A binder at this site has to cover a helical surface where leucines and aromatic rings lie among lysines, arginines and acidic side chains. Burying the nonpolar groups pays, but stripping water from a charge without offering it a partner costs. The target is a TetR/AcrR family transcriptional regulator from an unclassified Bradyrhizobium, and the binder is a 63-residue, three-helix minibinder.

Target sequence: MEVMTQQGFAATGLDALLRRATVPKGSFYHYFESKADYGREIMRAYDSFFRHKLDRTLNDGRLAPLARMRAFVEDAKAGMAKYGYTRGCLVGNLSQEVEALPDDYRSALDGIIKGWQRKVARCLELARDAGEIGDAADCDALAEFFWIGWEGAVMRARLVKNGLPLDTFIAGFVAGLPRPDEPKAKSRRKS

Starting design, and the first lead: MKDLLRDLFRIWRRIIRDVGGDDFDEIIDISFEEILDDDDDEDELEDLFEEILELLFVFIFRR

Nothing here is measured in a lab: every structure is modelled, and every effect is judged from the predicted interface.

## Mutant 1: positions 14, 56 and 62

In Arg14Lys/Leu56Met/Arg62Met, the binder's original arginines form salt bridges, Arg14 with target Asp37 and Arg62 with target Glu97, while Leu56 rests on target Ile42.

Against the current lead, predicted binding is far worse. No reliable bound arrangement emerges. Methionine cannot pair with Glu97, and lysine has fewer hydrogen-bond donors than arginine, but no single change can be blamed.

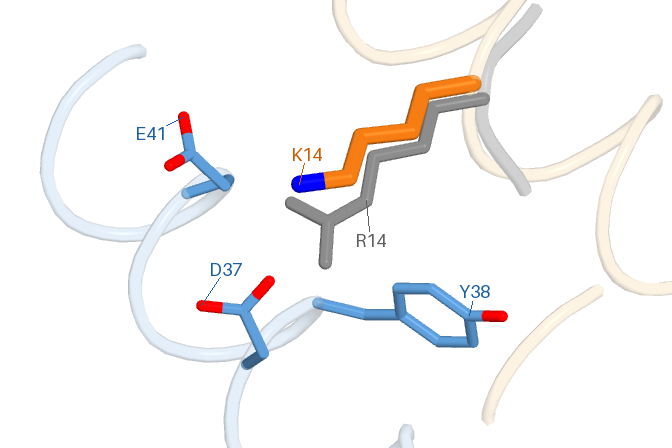
Arg14Lys laid onto the lead's pose near target Asp37, Tyr38 and Glu41, with the old side chain gray, the new one orange and target residues blue. These views use one predicted model apiece and draw its polar contacts as dashes; the discussion ignores those that don't recur across predictions.

## Mutant 2: position 60

Ile60Trp changes a residue in the binder's third helix that lies against target Lys35, Tyr38 and Ile42 and makes a backbone hydrogen bond to Lys35.

The variant is predicted to bind the target worse than the current lead. Trp60 reaches further, adding target Gly39, Leu101 and Tyr105, but the binder shifts. Its Phe61 leaves target Gly39, and its links from Asp7 to target Arg44 and Phe59 to target Tyr31 break. The indole probably makes room for itself at its neighbors' expense.

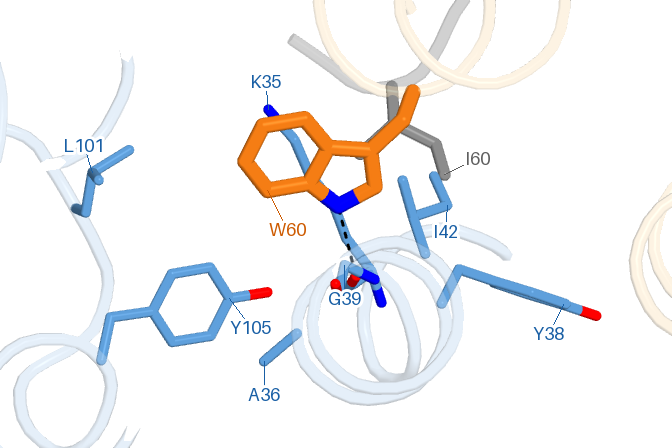
Ile60Trp among target Lys35, Tyr38, Gly39, Ile42, Leu101 and Tyr105.

## Mutant 3: positions 8, 18 and 52

The changes are Leu8Phe/Asp18Asn/Ile52Val. Binder Leu8 grazes target Ala45, Asp18 hydrogen-bonds to target Tyr38, and Ile52 contacts target Leu14.

This combination is expected to weaken the complex greatly, and its placement is too uncertain to read contacts. Extra bulk at 8, a neutral hydrogen-bond acceptor at 18 and a shorter side chain at 52 could each contribute.

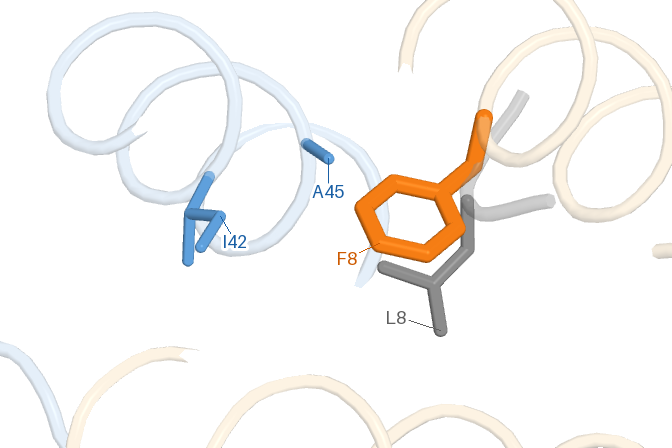
Leu8Phe near target Ile42 and Ala45.

## Mutant 4: positions 42, 55 and 59

Before Glu42Lys/Leu55Asn/Phe59Arg, binder Glu42 just reaches target His52 and Leu55 sits on target Leu18. Phe59 lies against target Tyr31, with a backbone hydrogen bond to it.

Computed binding strength is far lower than for the current lead, with no dependable docked structure. Two nonpolar contacts become polar at once, which plausibly makes them costly to bury, although the charge reversal may matter too.

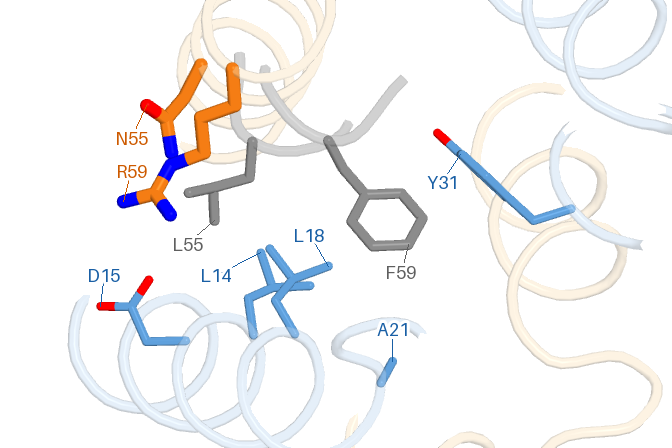
Phe59Arg and Leu55Asn laid onto the lead's pose near target Leu14, Leu18 and Tyr31.

## Mutant 5: positions 24, 28 and 48

Phe24Arg/Ile28Thr/Leu48Arg replaces binder Phe24, which covers target Leu17 and Arg20; Ile28, which brushes Leu17; and Leu48, which has no consistent target partner.

The binder bearing these changes falls far short of the current lead in the prediction and finds no convincing position. Arg24 would put a positive charge near target Arg20, and losing three nonpolar side chains may also loosen the binder's own fold.

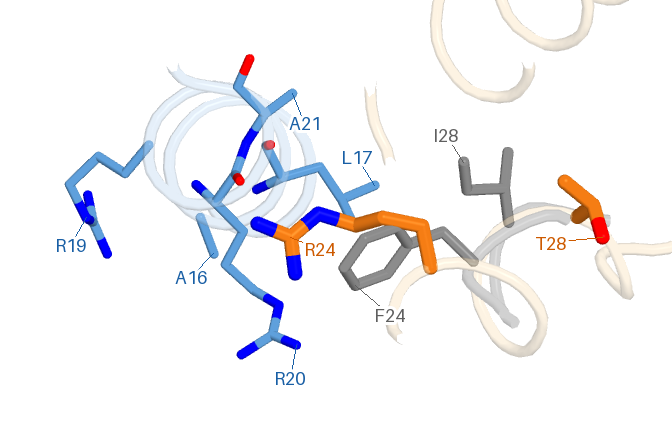
Phe24Arg and Ile28Thr laid onto the lead's pose near target Leu17, Arg19 and Arg20.

## Mutant 6: position 53

Leu53Arg changes a third-helix leucine of the binder that nestles against target Tyr46 and Leu90.

Predicted binding after this change is much weaker, and the complex cannot be modelled with confidence. Here one substitution is responsible. The likely reason is that a long, charged side chain enters a nonpolar patch where neither partner can compensate its charge.

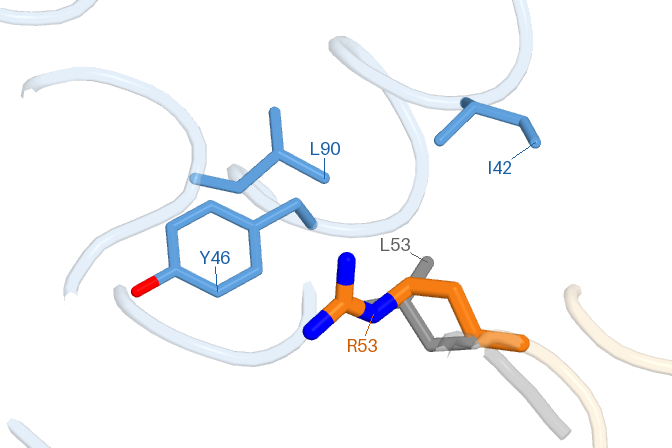
Leu53Arg laid onto the lead's pose near target Ile42, Tyr46 and Leu90.

## Mutant 7: positions 55, 56 and 61

Leu55Pro/Leu56Arg/Phe61Tyr falls entirely in the binder's third helix. Leu55 contacts target Leu18, Leu56 contacts target Ile42, and Phe61 sits among target Gly39, Leu94, Leu101 and Tyr105.

Compared with the current lead, the computed result is far worse, without a trustworthy binding mode. Proline tends to break helices, arginine suits Ile42 poorly, and tyrosine brings a hydroxyl into largely nonpolar surroundings. Any of these might suffice.

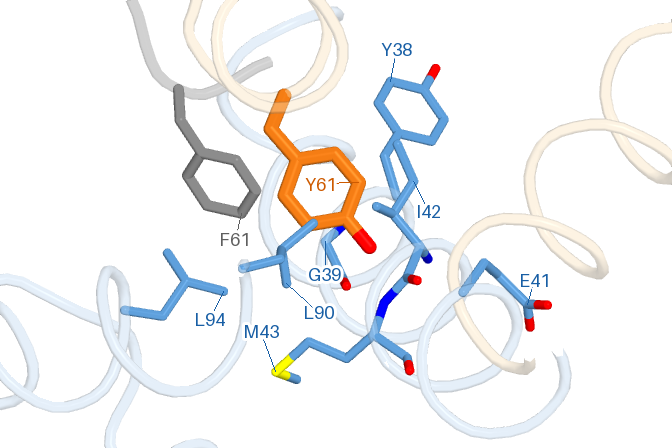
Phe61Tyr laid onto the lead's pose near target Gly39, Ile42, Leu90 and Leu94.

## Mutant 8: position 60

Ile60Val removes one carbon from the binder residue that meets target Lys35, Tyr38 and Ile42.

The variant is predicted to bind the target better than the current lead. Val60 keeps Tyr38 and Ile42 but lets go of Lys35, and binder Phe61 now also reaches Ile42. Taken with the tryptophan result, this suggests a tight space where a smaller residue lets the neighboring ring settle. This mutant becomes the current lead.

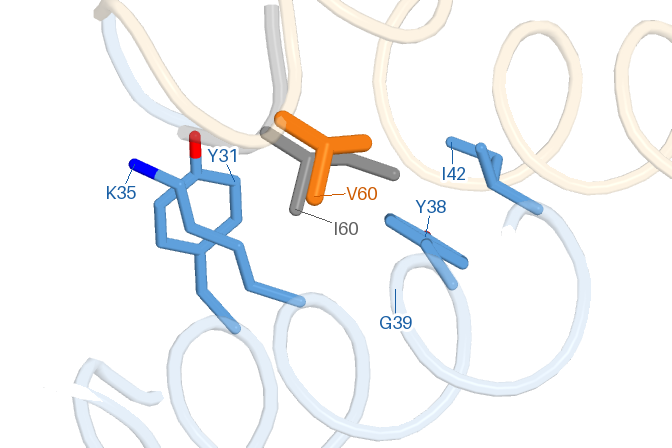
Ile60Val near target Lys35, Tyr38, Gly39 and Ile42.

## Mutant 9: positions 12, 19 and 27

The changes are Trp12Tyr/Val19Leu/Ile27Leu. In the current lead, binder Trp12 touches target Ala10, Val19 skims target Tyr31, and Ile27 makes no steady contact with the target.

Together they are expected to strengthen the complex. Tyr12 hydrogen-bonds to the backbone of target Leu14 and lies against Leu14 and Leu18. Leu19 reaches target Ala21 and Tyr31, while Leu27 lightly meets target Leu17 and Arg20. Binder Ile16 also gains target Leu18. A polar anchor and fuller nonpolar coverage probably help, though the credit cannot be divided. All three changes are carried forward.

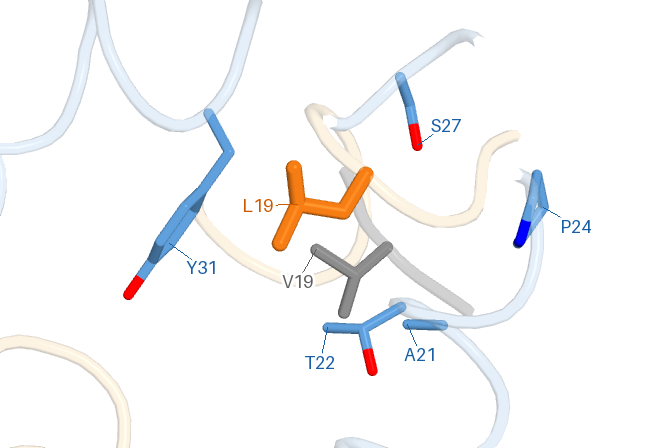
Val19Leu near target Ala21, Pro24 and Tyr31.

## Mutant 10: positions 20, 24 and 37

Of the binder residues in Gly20Glu/Phe24Met/Asp37Ala, only Phe24 consistently touches the target, at Leu17, Arg20 and Ala21.

Predicted binding strength is higher than for the current lead. Yet Glu20 only grazes target Ala21, Met24 only grazes target Leu17, and Ala37 stays clear, so these contacts do not explain the gain. Elsewhere, binder Ile35 and Leu48 pick up target Phe9 and Ile11 picks up target Ile42, while Leu19 loses target Ala21 and Ile52 loses target Leu14. Glutamate and alanine favor helices more than the residues they replace, which may contribute. This mutant is now the current lead.

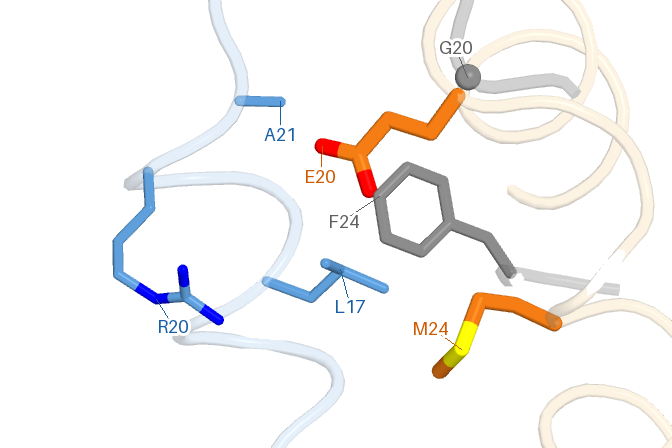
Phe24Met and Gly20Glu near target Leu17, Arg20 and Ala21.

## Mutant 11: positions 4, 28 and 57

Ahead of Leu4Ile/Ile28Ala/Phe57Tyr, binder Leu4 rests on target Ser48 and His52, Ile28 brushes target Leu14, and Phe57 lies against target Leu90 and Leu94.

The binder bearing these changes underperforms the current lead in the prediction. Ile4 adds target Phe49 and Ala28 skims target Leu17, but Tyr57 loses Leu94. The binder moves, and its Tyr12 parts from target Leu14. A hydroxyl beside two leucines is one possible cause, and lost packing at 28 is another. The lead is unchanged.

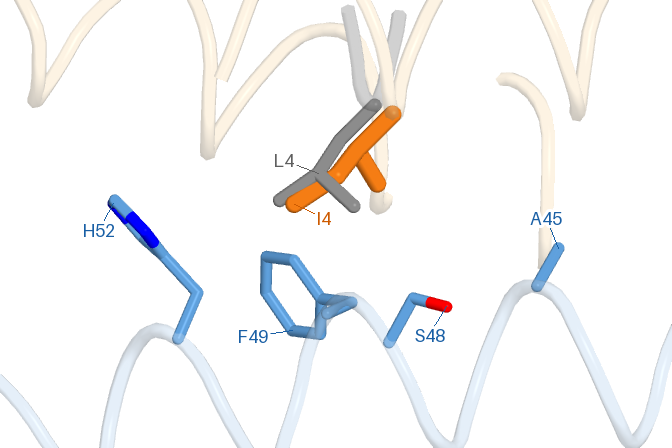
Leu4Ile near target Ser48, Phe49 and His52.

## Mutant 12: positions 4, 35 and 50

Leu4Ile/Ile35Glu/Glu50Asp again changes the binder leucine beside target Ser48 and His52. Binder Ile35 contacts target Phe9, and Glu50 lies along target Phe49 and Tyr83 while pairing with Lys82.

Modelled binding after these changes is much weaker. Ile4 again adds target Phe49, but Glu35 leaves the target. Asp50 keeps Tyr83 and makes a backbone hydrogen bond to target Arg87, losing Phe49 and Lys82. The binder shifts, separating its Tyr12 from target Leu14 and its Arg14 from target Asp37. Aspartate may be too short here, and glutamate is probably a poor partner for Phe9.

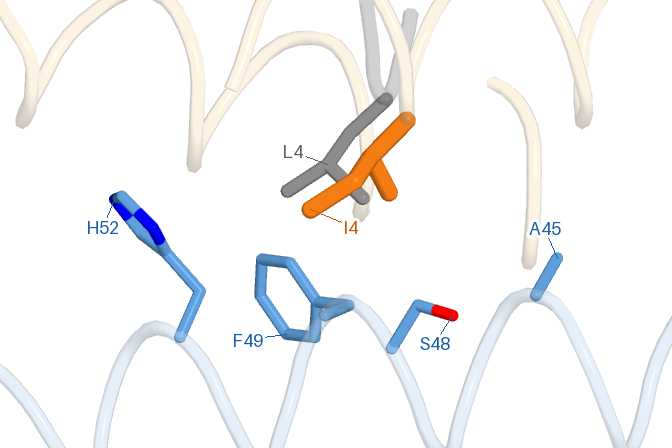
Leu4Ile beside target Ala45, Ser48, Phe49 and His52.

## Mutant 13: positions 31, 35 and 51

For Ser31Ala/Ile35Glu/Glu51Asp, binder Ser31 starts against target Thr12, Ile35 against target Phe9, and Glu51 near the like charge of target Asp15.

Relative to the current lead, predicted binding is worse. Ala31 and Glu35 both meet target Leu14. Asp51 gains a hydrogen bond to target Tyr83 and a salt bridge with target Arg87, but remains near Asp15. Again the binder slides and its Tyr12 loses Leu14. Both mutants carrying Glu35 give up its contact with Phe9, which suggests a nonpolar preference without isolating it.

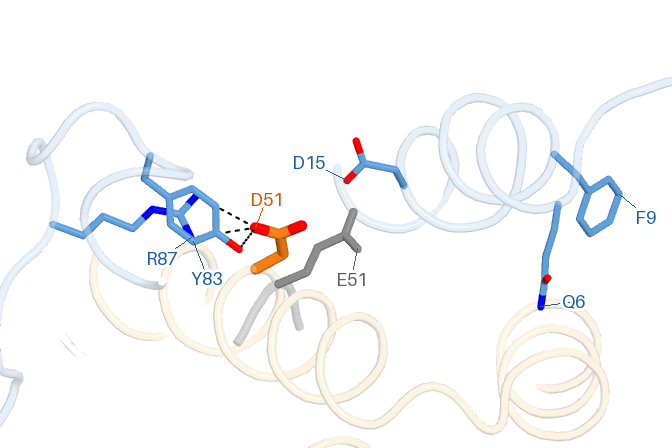
Glu51Asp near target Asp15, Tyr83 and Arg87.

## Mutant 14: position 16

Ile16Val shortens a first-helix residue of the binder that touches target Leu17 and Leu18.

The variant is predicted to bind about as well as the current lead. Val16 keeps Leu17 but not Leu18, and binder Leu48 loses target Phe9. These contacts seem to add little, perhaps because other binder residues also cover Leu18 and Phe9. The lead keeps Ile16.

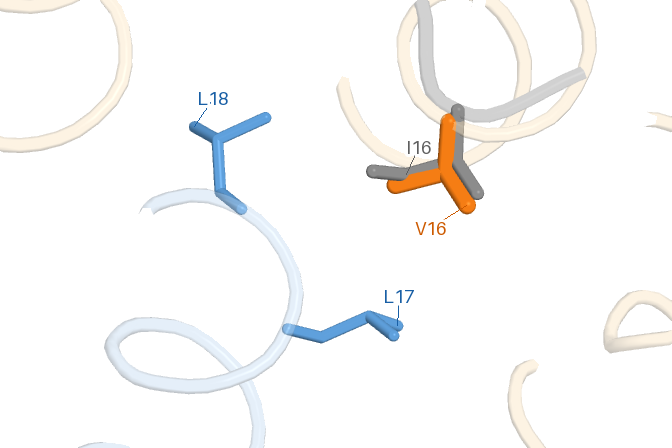
Ile16Val beside target Leu17 and Leu18.

## Mutant 15: position 8

Leu8Phe, this time alone, changes the binder leucine that just reaches target Ala45.

It is expected to weaken the complex greatly. Phe8 makes fuller contact with Ala45, but binder Met1 loses target His52, Ile11 loses target Ile42, and Ile35 loses target Phe9. The ring probably acts as a wedge. It may also account for much of mutant 3's loss, although that arose on an earlier lead.

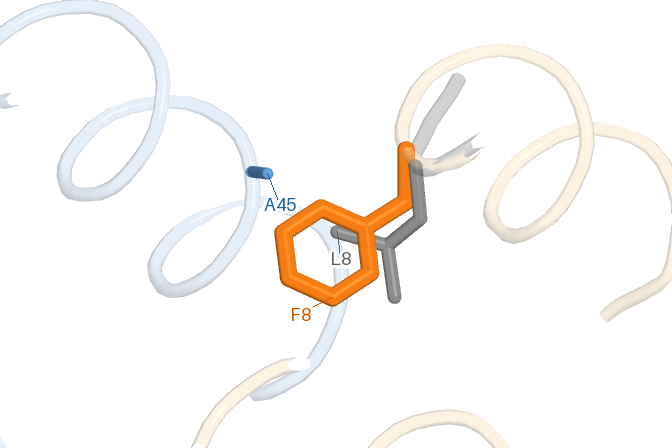
Leu8Phe beside target Ala45.

## What this target wants

The best design is mutant 10, which carries Trp12Tyr/Val19Leu/Gly20Glu/Phe24Met/Ile27Leu/Asp37Ala/Ile60Val. It is predicted to bind far better than the start, with a confidently modelled interface.

Final sequence: MKDLLRDLFRIYRRIIRDLEGDDMDELIDISFEEILADDDDEDELEDLFEEILELLFVFVFRR

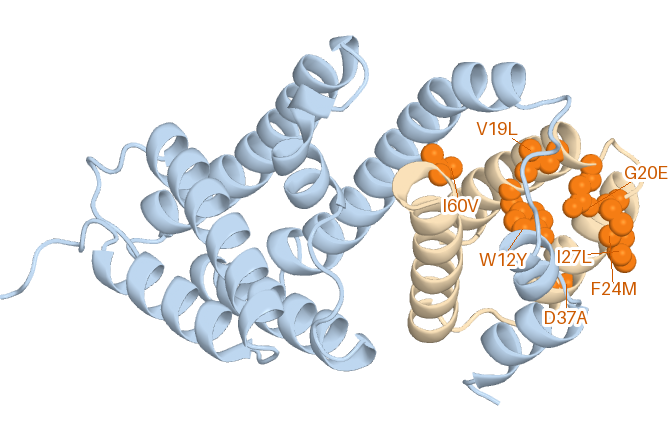
The whole final complex, with the target pale blue, the binder pale orange and side chains that differ from the start as orange spheres.

The predictions favor a nonpolar face on the binder's third helix. Leu53 meets target Tyr46 and Leu90, Leu55 meets Leu18, Leu56 meets Ile42, Phe57 meets Leu90 and Leu94, Phe59 meets Tyr31, and Phe61 sits among Ile42, Leu94, Leu101 and Tyr105. Binder position 60 does best with a small, branched valine.

On the first helix, the favored design has Tyr12 bonded to the backbone of target Leu14 and Leu19 against target Tyr31, while position 16 accepts isoleucine or valine. Nonpolar binder residues at 32, 35, 48 and 52 cover target Phe9. Around these, binder Asp18 hydrogen-bonds to target Tyr38, and charges pair up: binder Arg14 with target Asp37, Arg62 with Glu97, and the acidic residues at 46, 47, 50 and 54 with Lys53, Arg56, Lys82 and Arg87. None of these pairs is tested alone.

The predictions most clearly disfavor arginine at binder position 53 and large rings at 8 and 60. With less certainty, since the changes come in groups, they disfavor polar residues or proline on the third helix's nonpolar face, glutamate at 35 and a shorter acid at 50. A new local contact appears to help only when the rest of the binder stays seated.